Biochemist: How does the starting design sit on its target, an EthD domain-containing protein from Alphaproteobacteria?

Target: MIKLIYALRRRNDFSLQAFHERWLVHGRLVTEVAAAIRASDYFQSHTIDAPVNVQLAAMRGITAPPFDGVAEIWWTSLDELMIGAASREGQAAYARLLEDERQFIDLANSSIFLTEEHTIFGNRGRR

Starting nanobody, numbered sequentially: DVQLQESGGGSVQAGGSLTLSCTASGLTNKPALMGWYRQAPGKERELIATITYSGFTLYKDSVQGRFIITRDNTGDNTKSTVTLQMNRLKPEDTAVYYCNTLDGRLGYDTWGQGTRVTVSS

Here is the predicted structure of the unmutated complex.
Amino acid sequence: MIKLIYALRRRNDFSLQAFHERWLVHGRLVTEVAAAIRASDYFQSHTIDAPVNVQLAAMRGITAPPFDGVAEIWWTSLDELMIGAASREGQAAYARLLEDERQFIDLANSSIFLTEEHTIFGNRGRR
Amino acid sequence: DVQLQESGGGSVQAGGSLTLSCTASGLTNKPALMGWYRQAPGKERELIATITYSGFTLYKDSVQGRFIITRDNTGDNTKSTVTLQMNRLKPEDTAVYYCNTLDGRLGYDTWGQGTRVTVSS
């Protein structure tokens, strides 16, 4: 299993709540194109606007602001990701996704990267 | 328990109009996203229109300009109502129409029972 992490910052014309709402709509688009990109799972983690976040960061000396959310896209393997990315349908799907992302994501200040998950404890059924 | 009740389905001639309504009840707060899906016989359920609490809308291309989704955010937080105005209906629009709520923070991913729309040529 391969997982993409997409750590998002919102465009400055969005409140946190409006960004999270807009991102749910993007999630419907991801569902529509999931087969074309050969993704097996998709999750959105919406950053909570909670005072404890300030304390968590301060205790560690962290000065970087939190992201506004994190997306996870999973594939069964890197090969599956690459097959989808090379296909005509997958390329069209990625273009649709990027065009929609431009509407609400501050791409220049967001971060995206592939990971391998290691279960330390818990039972999520993801491998 | 969140419950959704659709209404306004029925039979109409091609070129006609129908208005669907959906009331979500048993809420603790209004959902981030409400929407309409449809399922024709032998086909997968497909998203038709969705609307956020803030009023952003998305439409399936084939209904853009014919269908209008609106949402009533007024009143008490235990209910929320979404409406789908369907204009210039075509036989291809014949399906069961389902209402859906989505809010992961509140734990909502709830579907209605569906309302049947039949468009005759």

Structural biologist: It lies against a helical surface. Binder L33 in CDR1 contacts target L24. In CDR2, T52 and S54 meet target E21, T50, F56 and L58 cover target V25, and F56 also reaches R22. Framework Y37 and CDR3 N100 hydrogen-bond to target R28, with framework L47 alongside. All structures and outcomes here are computed, not measured.

Biochemist: Does T to F at position 52, with L to D at position 102 in CDR3, improve binding?

Structural biologist: No, predicted binding is far worse, with no reliable pose. Binder T52 rests on target E21, while L102 grazes target L24 and R28. The ring may crowd E21, but either replacement could be responsible.

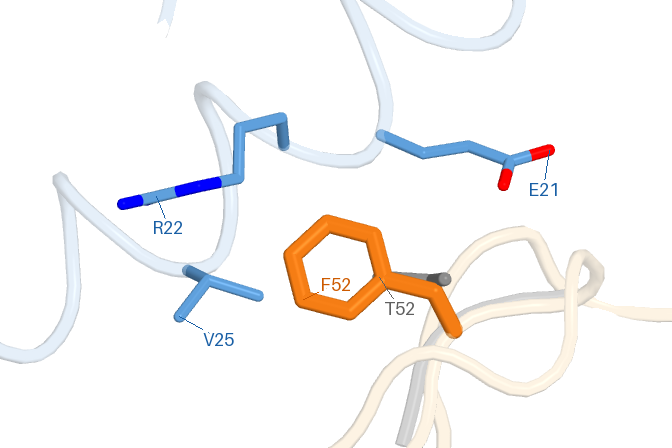
T to F at position 52 overlaid on the parent pose near target E21, R22 and V25, with the old side chain gray, the new orange and the target blue. Here and below, any dashes link polar atoms that lie close in one sampled model; a bond that most other predictions lack is treated as absent in the text.

Biochemist: Do L to F at position 33 and L to R at position 102 damage the interface?

Structural biologist: Yes, binding likely suffers badly, and the pose becomes uncertain. Phenylalanine may not fit where leucine meets target L24, or arginine may repel target R28.

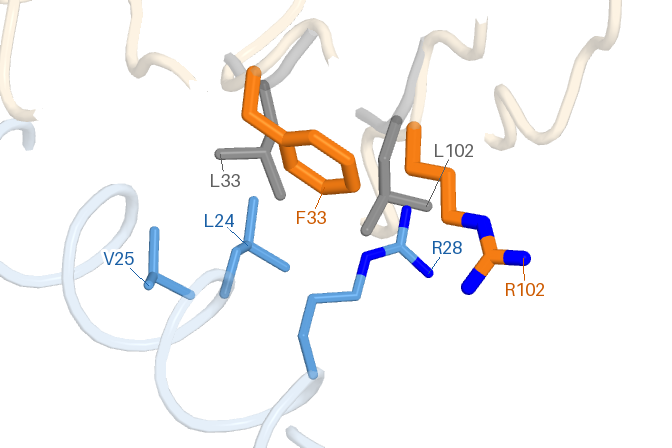
The replacements at 33 and 102 overlaid on the parent pose, by target L24, V25 and R28.

Biochemist: After T to R at position 52 and S to L at position 54, does the binder attach better?

Structural biologist: No, it is predicted to attach far less well, without settling into a pose. Leucine cannot make serine's side-chain hydrogen bond to target E21, and arginine may be too bulky despite its complementary charge.

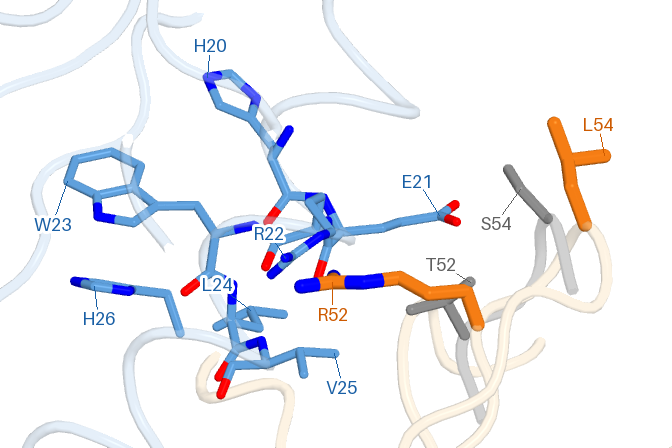
The replacements at 52 and 54 overlaid on the parent pose, by target H20 through H26.

Biochemist: Does Y to R at position 53 compromise recognition?

Structural biologist: No, predicted recognition improves. The tyrosine only brushes target Q17 and E21, whereas arginine lies against E21 and forms a salt bridge. Binder S54 loses its hydrogen bonds, but D109 in CDR3 gains a salt bridge to target R28. Charge pairing probably outweighs the loss, and this mutant becomes the parent sequence.

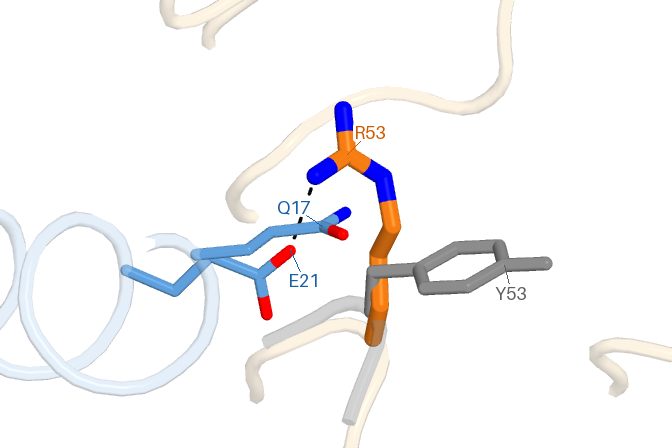
Y to R at position 53, by target Q17 and E21.

Biochemist: Does the mutant with F to W at position 56 and L to E at position 58 bind more poorly than the parent sequence?

Structural biologist: Yes, far more poorly by prediction, with no dependable pose. Both original residues cover target V25. A larger ring, or a charge beside that nonpolar side chain, could spoil the fit.

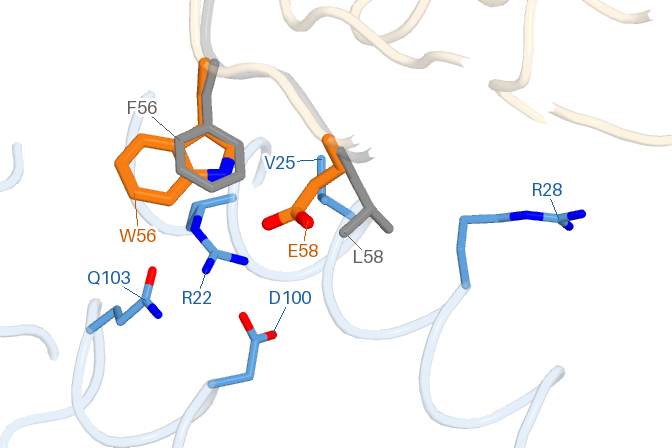
The replacements at 56 and 58, by target R22, V25 and R28.

Biochemist: How does R to S at position 53 change binding?

Structural biologist: It sharply erodes predicted binding. Serine hydrogen-bonds to target E21, and binder R105 to target H20, but the salt bridges from binder positions 53 and 109 both disappear. Neutral hydrogen bonds seem a poor substitute.

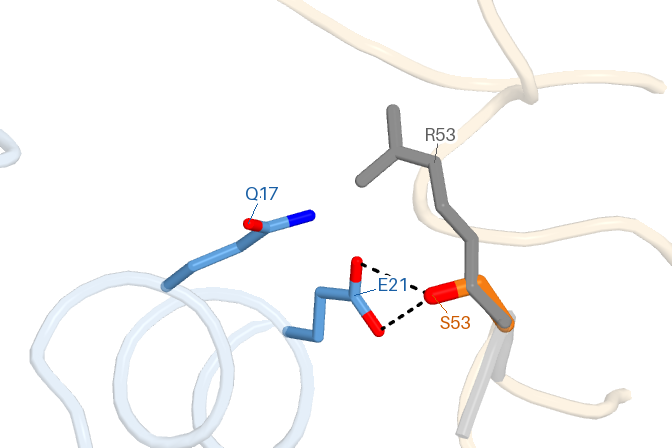
R to S at position 53, by target Q17 and E21.

Biochemist: Do T to S at position 52 and F to Y at position 56 improve binding?

Structural biologist: Yes, predicted binding improves. Serine touches target E21 more lightly, and the ring trades target V25 for F14 and E21 while keeping R22. Binder S54 regains its backbone hydrogen bond to E21, and L47 shifts from target R28 to E32. The smaller residue may let the loop settle, though the credit cannot be divided. Both enter the parent sequence.

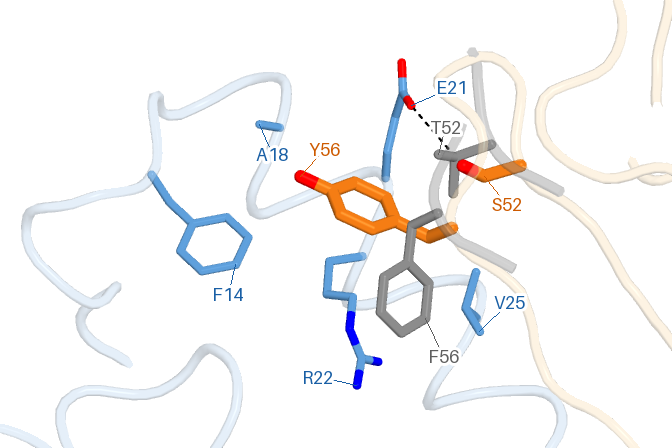
The replacements at 52 and 56, by target F14, A18, E21, R22 and V25.

Biochemist: Do L to F at position 33 and N to Q at position 100 damage the interface?

Structural biologist: Yes, binding likely suffers severely, and no convincing pose emerges. Binder L33 lies against target L24 and R28, and N100 hydrogen-bonds to R28. The ring is again suspect, but glutamine's extra length could also misplace the amide.

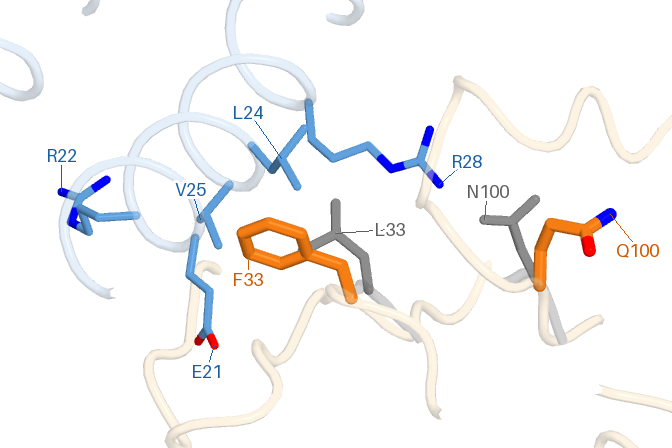
The replacements at 33 and 100 overlaid on the parent pose, by target L24, V25 and R28.

Biochemist: After L to V at position 58, does the binder attach better?

Structural biologist: No, modelled attachment is far weaker and the pose is unresolved. Leucine now reaches target R28 and L29. Valine is also nonpolar, so its shorter, branched shape is the likely problem.

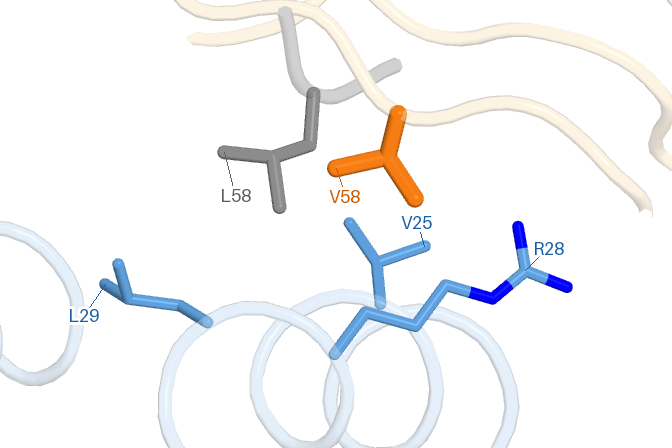
L to V at position 58, by target V25, R28 and L29.

Biochemist: Do L to E at position 33 and Y to E at position 56 compromise recognition?

Structural biologist: Yes, predicted recognition is severely compromised, with no trustworthy pose. Acids replace the leucine over target L24 and R28 and the ring over F14, E21 and R22, probably sacrificing nonpolar packing.

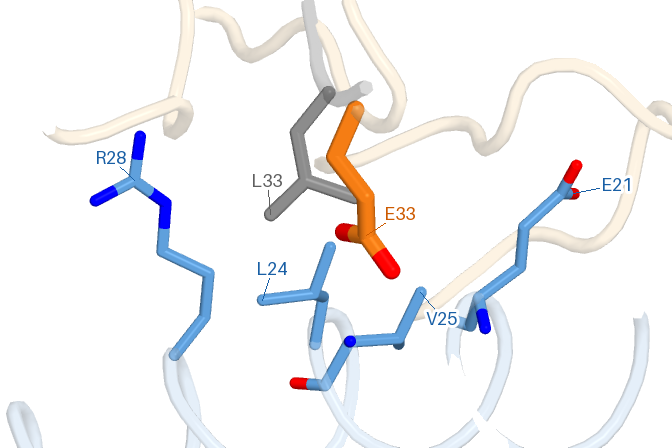
L to E at position 33 overlaid on the parent pose, by target E21, L24, V25 and R28.

Biochemist: Does the mutant with R to I at position 53 bind more poorly than the parent sequence?

Structural biologist: Yes, predicted binding is much poorer. Both side chains only skim target E21 here, so local contacts explain little. Binder L102 gains contact with target R28, but N100 and D109 lose their bonds to it, and L47 leaves target E32. Arginine's charge may help orient the whole binder.

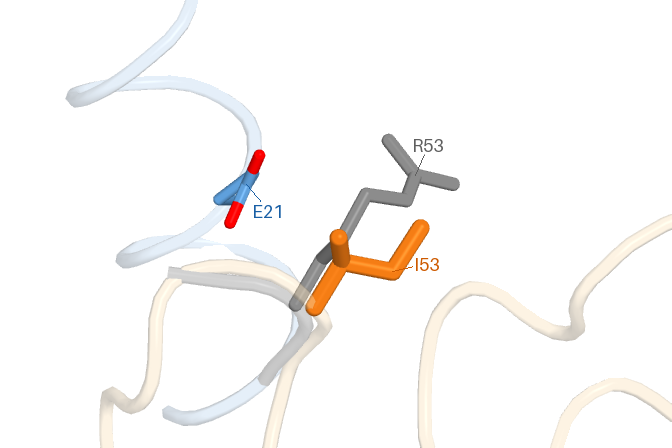
R to I at position 53, by target E21.

Biochemist: How does Y to E at position 56 alone change binding?

Structural biologist: It greatly erodes predicted binding, leaving no clear pose. Glutamate probably cannot cover target F14 and R22 as the ring does, and may repel E21. This could account for the earlier double-glutamate result, so glutamate at 33 remains unjudged.

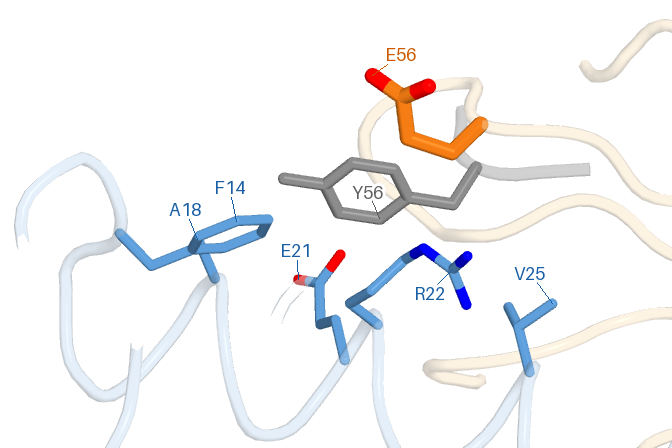
Y to E at position 56 overlaid on the parent pose, by target F14, E21 and R22.

Biochemist: Do L to F at position 102 and G to S at position 104 improve binding?

Structural biologist: Yes, predicted binding improves. Leucine rests on target L24, whereas phenylalanine lies against R28, plausibly because a ring suits arginine's flat, charged end. Serine takes over L24, where glycine has no steady contact, and binder Y56 adds target A18. The pair joins the parent sequence, with neither tested alone.

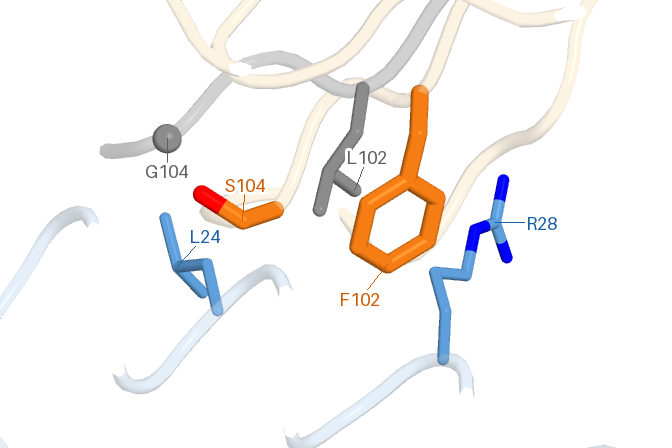
The replacements at 102 and 104, by target L24 and R28.

Biochemist: Do Y to F at position 56 and N to Y at position 100 damage the interface?

Structural biologist: No, binding likely holds. Phenylalanine keeps the same four target partners, suggesting the ring matters more than its hydroxyl. Y100 preserves the hydrogen bond to target R28 and adds packing, while binder L33 loses R28 and Y37 engages target E32. The parent sequence stays.

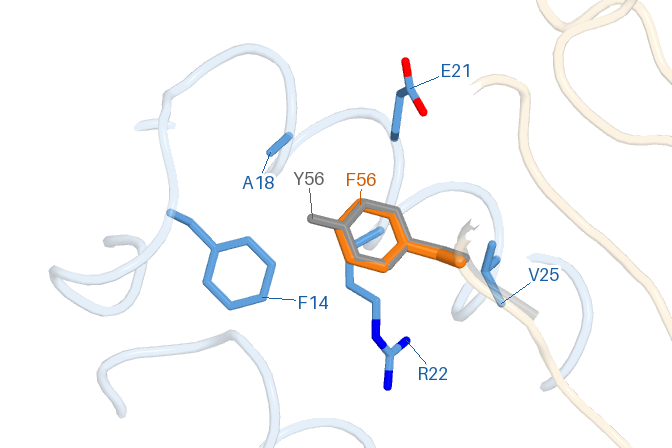
Y to F at position 56, by target F14, A18, E21 and R22.

Biochemist: After N to S at position 29, does the binder attach better?

Structural biologist: No, predicted attachment is about as before. Neither residue at this CDR1 position steadily touches the target, and the replacement is not kept.

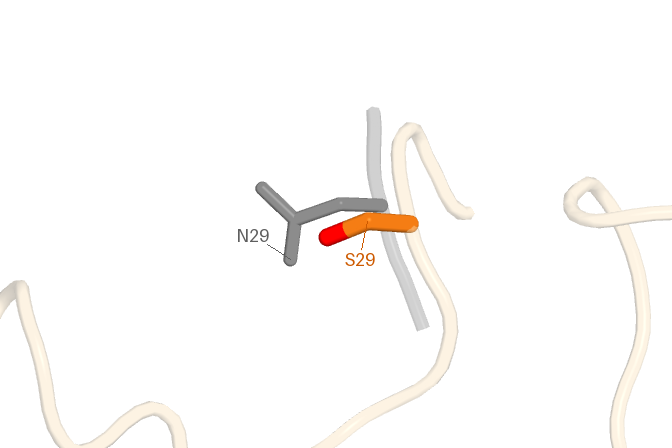
N to S at position 29, with no target residue close enough to draw.

Biochemist: Do S to D at position 52 and S to K at position 104 compromise recognition?

Structural biologist: Yes, predicted recognition is badly compromised and the pose is uncertain. Binder S52 now hydrogen-bonds to target E21, which would probably repel aspartate. Lysine brings length and charge beside nonpolar target L24, so either could be at fault.

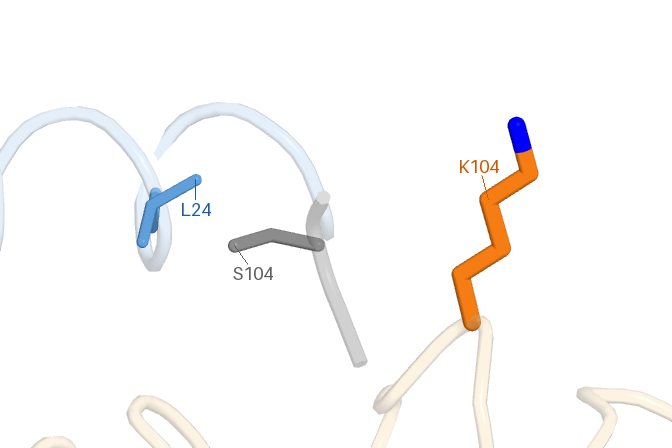
S to K at position 104 overlaid on the parent pose, by target L24.

Biochemist: Which design is best overall?

Structural biologist: The one carrying S52, R53, Y56, F102 and S104. Its predicted binding is far better than at the start, with a confidently modelled interface.

Final nanobody: DVQLQESGGGSVQAGGSLTLSCTASGLTNKPALMGWYRQAPGKERELIATISRSGYTLYKDSVQGRFIITRDNTGDNTKSTVTLQMNRLKPEDTAVYYCNTFDSRLGYDTWGQGTRVTVSS

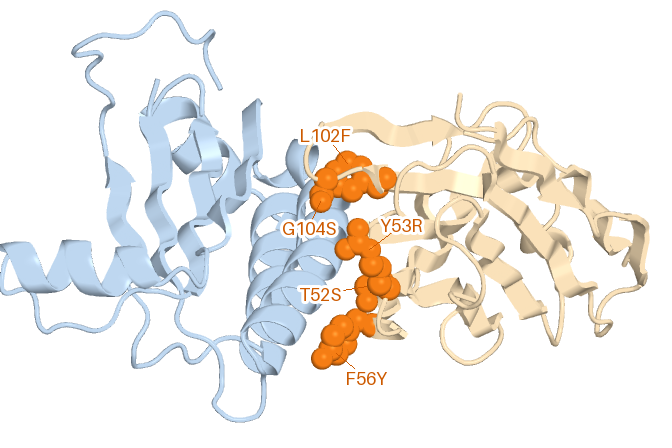
The final complex, target pale blue and binder pale orange, with changed side chains as orange spheres.

Biochemist: What does this target want from a binder?

Structural biologist: The predictions favor engaging target E21 and R28 and covering the surface around them. Near E21, they favor small hydroxyl residues at binder positions 52 and 54, arginine at 53, and tyrosine or phenylalanine at 56, which also reaches target F14. Around R28, they favor a hydrogen-bonding residue at 100, a ring at 102 and aspartate at 109. Leucines at 33 and 58 and serine at 104 cover target L24, V25 and L29.

They disfavor serine or isoleucine at 53, glutamate at 56 and valine at 58. Bulk or charge at 33, 52 and 104, and charge at 102, also look risky, though that evidence comes only from paired replacements.